Engineer: Which surface does this nanobody cover on its target, a bacterial uracil-DNA glycosylase-like domain-containing protein?

The target sequence is: MLEKLKQDIDTCLICNAFLPYSPKPIYQINSNAKILIIAQAPGQITHEKGIPFDDLSGDTLRYWLGVNKEQFYNPNLFAIVPMGFCFPGKGKTGDLPPRKECAPQWHHKIFEHLKNIQLTILIGNYSQEYYLKNAPYKNLTDRVFHYSLFLPEYFPLVHPSPLNFRWHTKNKWFKEEIVPELQKIVAKILLS

The starting nanobody is: EVQLVESGGGLVQPGGSLTLSCAASGFDSEVYLMAWYRQAPGKKRELVAGITVGGVAVYMDSVKGRFTISRDNAKNSVYLQMNSLRAEDTAVYYCATPYLDVSSNAIVWGQGTLVTVSS

Predicted complex (target, then binder):
């Protein structure tokens, strides 16, 4: 069942005409996963490597979660499911947004197989607007500041890019208060 | 061979204190997440406390404020300081490090050390 779904995802051509390269879906799923990470989309480096978060952003994310690469890439612990599975290409100021077709096509089918998820981490605004669209807060900073409102089901995060240094300068509470709480929640789930 | 060796168990009076130690050896990589579990007679094994390599600790509610987990990364060792002990803390205490065997999702367990709180 899950292996058939993986084959269907791996051979998806829905966005072929719009992508800069042949479709290359990049994700991590196993029915045993305890924590689900909803990412935005692969960047250029991720597309080339085929490994999600094998970069400086991934180093930061793993620090925030309090885990190493061995734990993070263990599919029995973490599922990594982007809003768009394929690199969408470059725009004028950065990567294009995730393809809008992708999450509605695949996310619900994947979630039917992920019965052990205790926490869903929503990285960045695209995932949060999709999954928290009816929530009281409309911007990323307010959602992240008020993360406890979304527990136990969701944990909203800012994107772990090193380029977010200005956001961190203005929002020191994130590293000082929220990251330790995230690490405690993650540790408790992995030890259960 | 991968091993976890607990020590420090014993008999203690209610209100007393005890320090458990666990040494990890035979691991090819850094032991990132370490924990103490306990199993009382006739009960299932339950998480007591856990600690990341960075020192972030979690505790079960009944031991918060009484127990402190700590670690020495240079020695790959974890410690459980147990204060204000109660009769219900009587159990075999196990050191553990989860998820070293990705294929089986197994936890590596120590042999256990008995803590008896007599009243």
């Amino acid at each position: 069942m899950l292996e058939k779904l993986k084959q269907d995802i791996d051979t998806c051509l829905i966005c072929n005409a719009f992508l800069p390269y042949s479709p290359k879906p990049i994700y991590q799923i196993n029915s045993n996963a305890k924590i689900l990470i909803i990412a935005q989309a692969p960047g250029q480096i991720t597309h080339e490597k085929g490994i999600p978060f094998d970069d400086l952003s991934g180093d930061t994310l793993r620090y925030w979660l309090g885990v190493n690469k061995e734990q993070f890439y263990n599919p029995n612990l973490f599922a990594i499911v982007p809003m768009g599975f394929c690199f969408p290409g470059k725009g004028k100021t950065g990567d294009l947004p995730p393809r809008k077709e992708c999450a509605p096509q695949w996310h619900h089918k994947i979630f039917e197989h992920l019965k052990n998820i205790q926490l869903t981490i929503l990285i960045g605004n695209y995932s949060q607007e999709y999954y928290l669209k009816n929530a009281p807060y409309k911007n990323l900073t307010d959602r992240v500041f008020h993360y406890s409102l979304f527990l136990p089901e969701y944990f909203p995060l800012v994107h772990p890019s090193p380029l977010n240094f200005r956001w961190h300068t203005k929002n020191k509470w994130f590293k000082e208060e929220i990251v330790p709480e995230l690490q405690k929640i993650v540790a408790k789930i992995l030890l259960s | 061979e991968v091993q976890l060796v607990e020590s420090g168990g014993g008999l203690v009076q209610p209100g007393g204190s005890l320090t458990l130690s666990c040494a990890a050896s035979g691991f090819d990589s850094e032991v990132y997440l370490m924990a103490w579990y306990r199993q009382a007679p006739g009960k299932k094994r339950e998480l007591v406390a856990g600690i990341t390599v960075g020192g972030v600790a979690v505790y079960m509610d009944s031991v918060k404020g009484r127990f402190t987990i700590s670690r020495d990364n240079a020695k790959n060792s974890v410690y459980l300081q147990m204060n204000s002990l109660r009769a219900e803390d009587t159990a075999v205490y196990y050191c553990a490090t989860p998820y070293l065997d990705v294929s089986s999702n197994a936890i590596v367990w120590g042999q256990g050390t008995l803590v008896t709180v007599s009243s």

Analyst: The site spans helices and adjoining loops, including the target's C-terminal helix. All structures and binding effects here are predicted, not measured. Numbering is sequential along each chain, without an antibody scheme.

Engineer: What do V56N and A57Q in the binder's CDR2 do?

Analyst: Predicted affinity decreases. Both add polar amides, but neither this variant nor the start has a reliable placement, so contacts cannot explain it. The start remains the parent sequence, our running best.

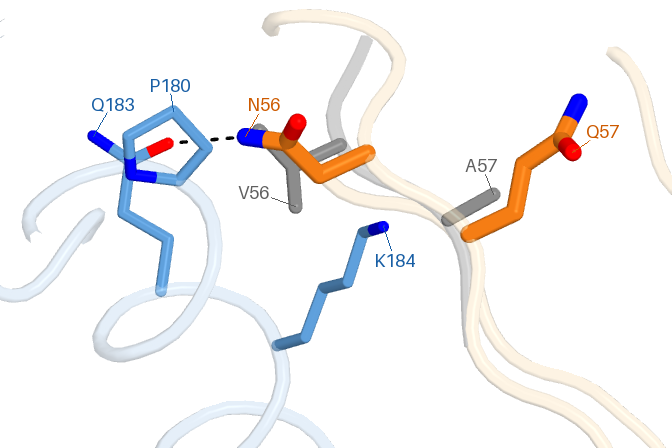
V56N and A57Q near target Pro180, Gln183 and Lys184, with old side chains gray, new ones orange and target residues blue. In every panel, a dashed line is a polar contact in that particular model; only those that persist from model to model count as bonds in the text.

Engineer: What about L33Y in CDR1, with P98Y and Y99M in CDR3?

Analyst: Predicted binding is weaker. The binding position stays uncertain, and the substitutions' effects cannot be separated.

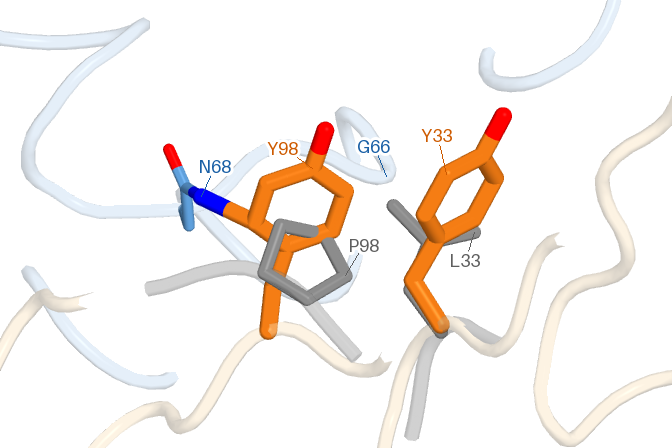
L33Y and P98Y near target Gly66 and Asn68, with the old binder overlaid on the new pose.

Engineer: And T52N in CDR2, with P98F and V102T in CDR3?

Analyst: Predicted affinity is about the same. The new ring and polar groups bring no dependable placement, and the parent sequence stays.

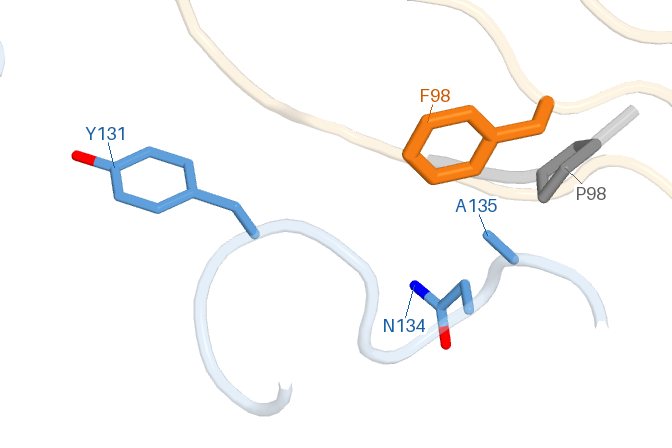
P98F near target Tyr131, Asn134 and Ala135, with the old binder overlaid on the new pose.

Engineer: How does P98Y fare alone?

Analyst: Computed binding goes down. Removing proline may loosen CDR3, but there are no trustworthy contacts to support an explanation.

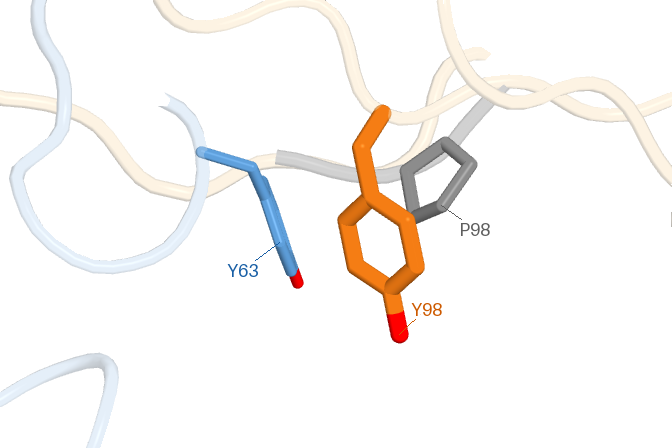
P98Y near target Tyr63, with the old binder overlaid on the new pose.

Engineer: What happens with G54N in CDR2?

Analyst: The nanobody is predicted to bind far more tightly, and now has a well-defined placement. Its Asn54 rests against target Tyr63 and Gln183 and hydrogen-bonds to Gln183. The amide plausibly provides an anchor that glycine cannot. This becomes the parent sequence.

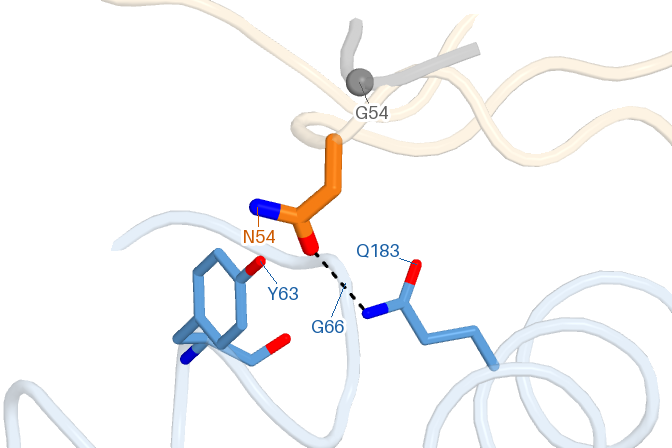
G54N with target Tyr63, Gly66 and Gln183.

Engineer: What does Y32N in CDR1 do?

Analyst: Predicted affinity is much lower. Binder Tyr32 lies against target Asn68, Glu70 and Gln71, hydrogen-bonding to Glu70. Asparagine instead touches target Val67 and bonds to Gln71 and the Gly66 backbone. Binder Val31 and Leu33 lose their backbone bonds to target Asn68 and Gln71, suggesting that the ring helps position its neighbours.

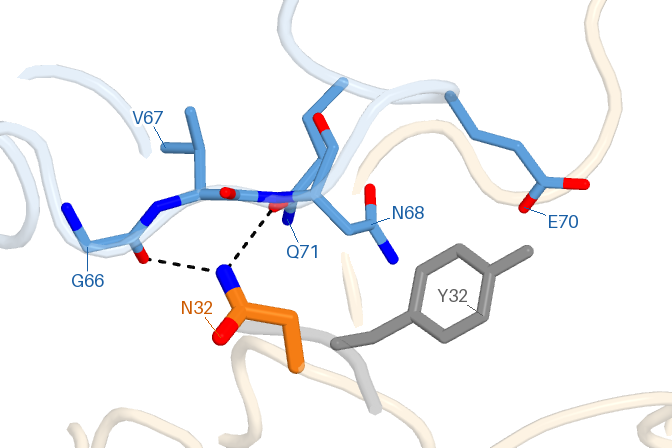
Y32N with target Gly66, Val67, Asn68, Glu70 and Gln71.

Engineer: How about pairing L33V with P98W?

Analyst: Predicted binding is far weaker. In the parent sequence, Leu33 meets target Ala187, Leu190 and Leu191, and Pro98 also meets Leu191. The variant has no reliable placement. Shortening one side chain while enlarging the other may spoil the fit to this hydrophobic patch.

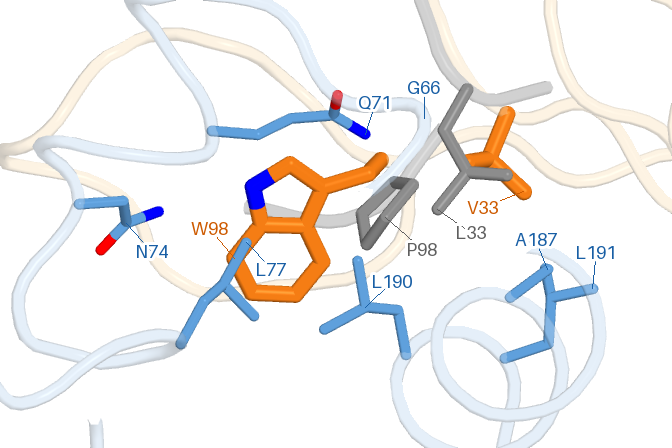
L33V and P98W with target residues including Gln71, Ala187, Leu190 and Leu191.

Engineer: And P98I with L100T, both in CDR3?

Analyst: Predicted affinity increases, and both are carried forward. Binder Ile98 keeps proline's contact with target Leu191 and adds Leu77 and Leu190. Its backbone bonds to target Gln71, while binder Leu33 loses its bond there. Binder Leu100 only grazes target Glu70 and Asn74, whereas threonine hydrogen-bonds to Asn74. Fuller hydrophobic packing, the polar bond or both could be responsible.

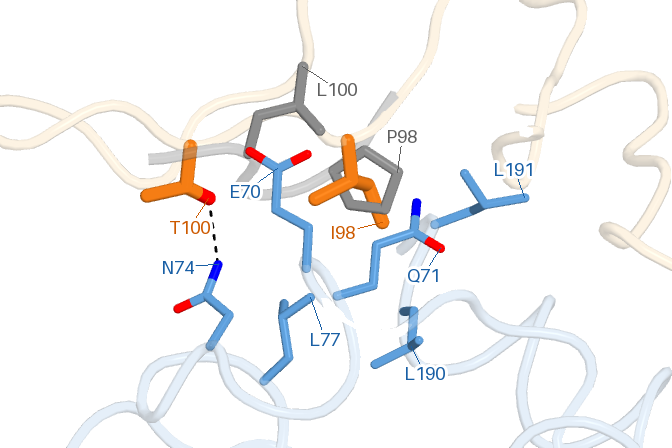
P98I and L100T with target Glu70, Gln71, Asn74, Leu77, Leu190 and Leu191.

Engineer: What comes of V56S and V58D in CDR2, with N105Q in CDR3?

Analyst: Computed binding goes down sharply, and the placement becomes uncertain. In the parent sequence, Val56 lies against target Gln183 and Lys184, Val58 against Lys184 and Lys188, and Asn105 against Asn76. The valines may cover the hydrocarbon stems of those long side chains, which serine and aspartate would do poorly, though no substitution is isolated.

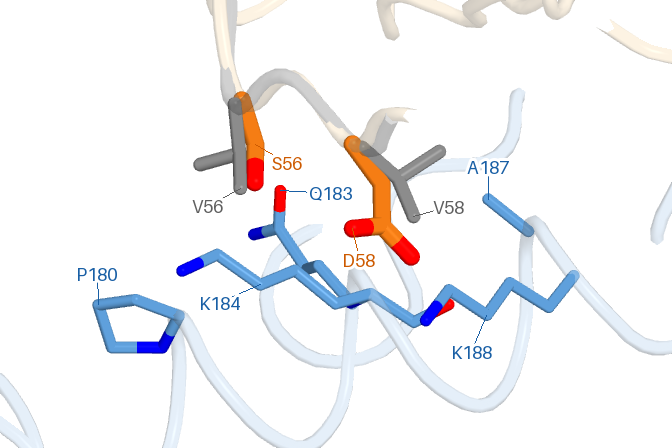
V58D and V56S overlaid on the earlier design's pose, with target Pro180, Gln183, Lys184, Ala187 and Lys188.

Engineer: What does the E30T trial in CDR1 show?

Analyst: Predicted binding is essentially unchanged. Threonine sits against target Asn68, which glutamate only brushes, but this apparently adds little. The parent sequence keeps Glu30.

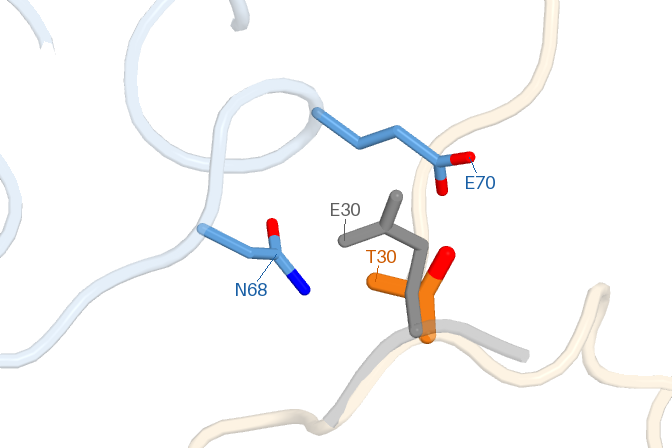
E30T with target Asn68 and Glu70.

Engineer: And A57Q on its own?

Analyst: Predicted affinity decreases greatly. Binder Ala57 hardly reaches target Lys184, yet with glutamine the placement is unreliable. Such a faint contact does not explain the loss; the longer side chain might disturb CDR2's shape.

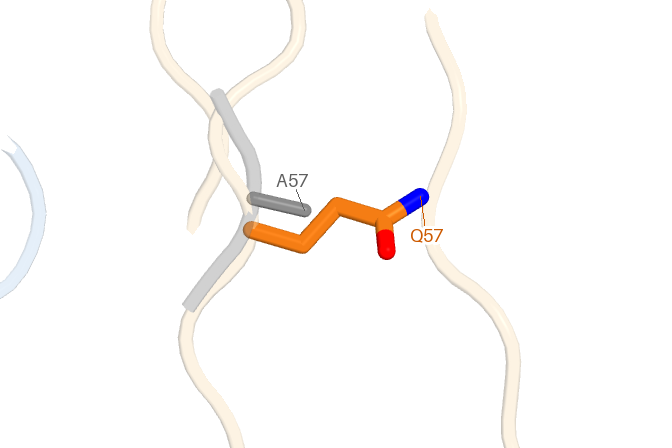
A57Q, with no target residue close enough to be drawn.

Engineer: What about L33I in CDR1, with T100S and D101S in CDR3?

Analyst: Predicted binding is stronger, and all three enter the parent sequence. Binder Ile33 keeps target Leu191 but gives up leucine's contacts with Ala187 and Leu190. Binder Ser100 trades threonine's bond to target Asn74 for one to the Glu70 backbone. Binder Ser101 skims target Asn74 and Asn76, where aspartate has no lasting contact. The new bond or the removed charge may help, but the credit belongs to the set.

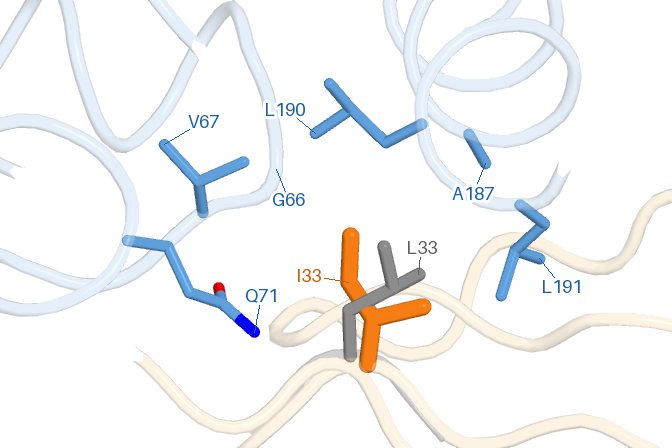
L33I with target Gly66, Val67, Gln71, Ala187, Leu190 and Leu191.

Engineer: How do Y59F in CDR2 and S104T in CDR3 fare?

Analyst: Computed binding holds about level, so neither is kept. Both positions remain peripheral, with 59 grazing target Lys188 and 104 grazing target Asn76. Binder Ser100 gains a backbone bond to target Glu70, and binder Asp28 no longer sits near that like charge, without evident net benefit.

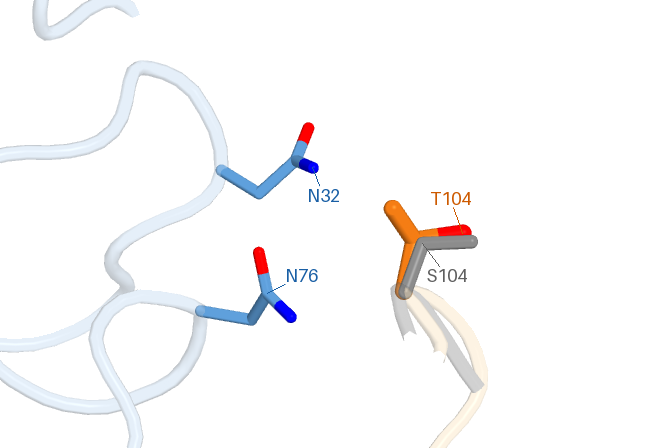
S104T with target Asn32 and Asn76.

Engineer: What is the effect of V53F in CDR2?

Analyst: The variant is predicted to bind much more weakly. Binder Val53 nestles against target Gly66 and Val67, with a backbone-to-backbone bond to Gly66, while phenylalanine holds no stable contact. CDR1 gains other contacts, but its Val31 and Tyr32 lose their bonds to target Asn68 and Glu70. The ring is probably too bulky for so close an approach.

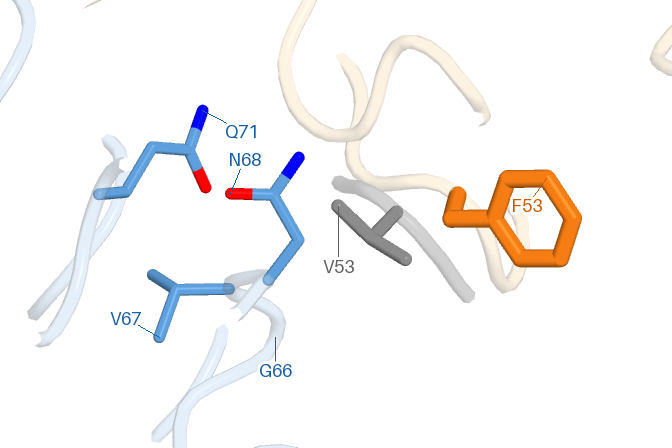
V53F with target Gly66, Val67, Asn68 and Gln71.

Engineer: And V53F together with Y99R in CDR3?

Analyst: Predicted affinity is again far lower than for the parent sequence. Binder Phe53 remains disengaged, and the same CDR1 bonds disappear. Binder Tyr99 has no persistent contact, and arginine merely brushes target Asn74, apparently too little to compensate.

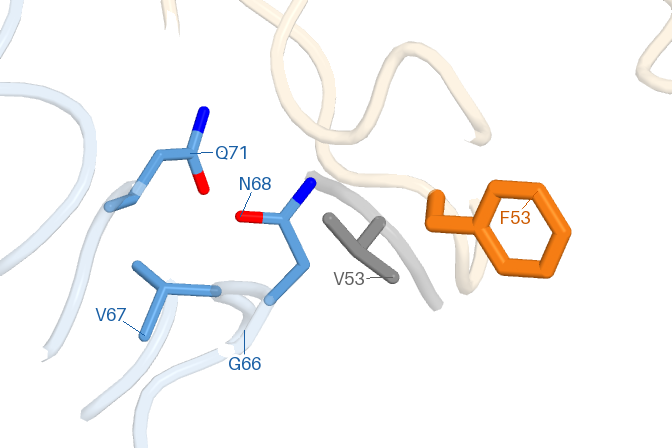
V53F in the paired variant, with target Gly66, Val67, Asn68 and Gln71.

Engineer: What does G50I in CDR2 do?

Analyst: Computed binding goes down. Glycine scarcely reaches target Leu191, while isoleucine contacts both it and Ala187. However, binder Ala35 and Leu47 lose their hold on Leu191, so the added bulk seems to displace existing packing.

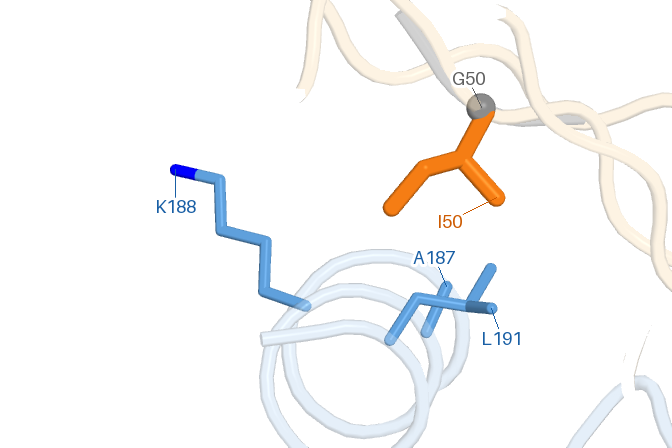
G50I with target Ala187, Lys188 and Leu191.

Engineer: How about S100Y in CDR3?

Analyst: Predicted binding is much weaker. Tyrosine spreads over target Glu70, Gln71 and Leu77 but lacks serine's bond to the Glu70 backbone. A compact hydrogen-bonding side chain seems to suit this spot better than broad contact does.

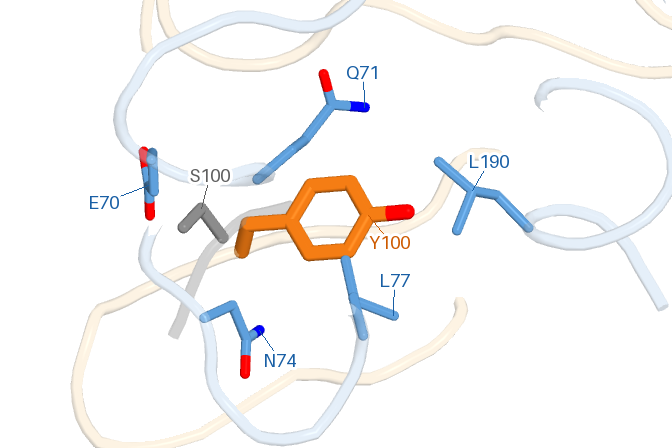
S100Y with target Glu70, Gln71, Asn74, Leu77 and Leu190.

Engineer: Which design is best overall?

Analyst: The one carrying L33I, G54N, P98I, L100S and D101S relative to the start. It is predicted to bind far more tightly, with a confidently modelled interface.

Its sequence is: EVQLVESGGGLVQPGGSLTLSCAASGFDSEVYIMAWYRQAPGKKRELVAGITVNGVAVYMDSVKGRFTISRDNAKNSVYLQMNSLRAEDTAVYYCATIYSSVSSNAIVWGQGTLVTVSS

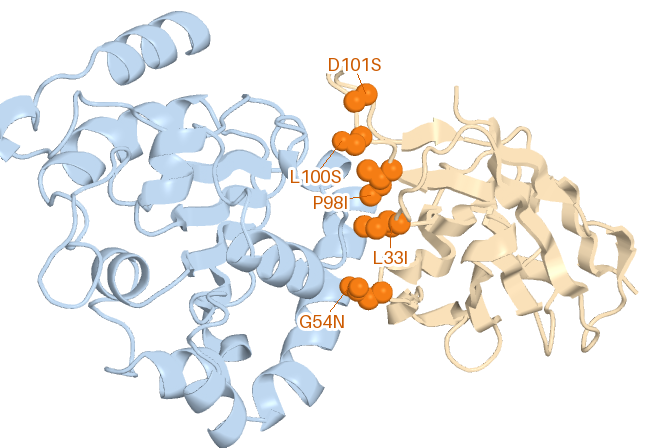
The whole final complex, with the target pale blue, the binder pale orange and side chains that differ from the start as orange spheres.

Engineer: What does this target want from a binder?

Analyst: The predictions favor asparagine at binder position 54, the clearest single gain, bonding to target Gln183 alongside binder Thr52. They also favor surrounding target Leu191 with binder Ile33, Ala35, Ile98 and framework Tyr37 and Leu47, with Gly50 leaving room. Binder Val56 and Val58 supply nonpolar contact along the same helix.

Across target Gly66 to Asn76, they favor the binder's compact Val53, aromatic Tyr32 and small, polar Ser100, supported by backbone hydrogen bonds from Val31, Ile98, Val102 and Ser103.

They disfavor extra bulk at binder positions 50, 53, 57 and 100, losing the ring at 32 and, less certainly, polar replacements at 56 and 58. Added contact is a poor trade in these models when it displaces existing hydrogen bonds or hydrophobic packing.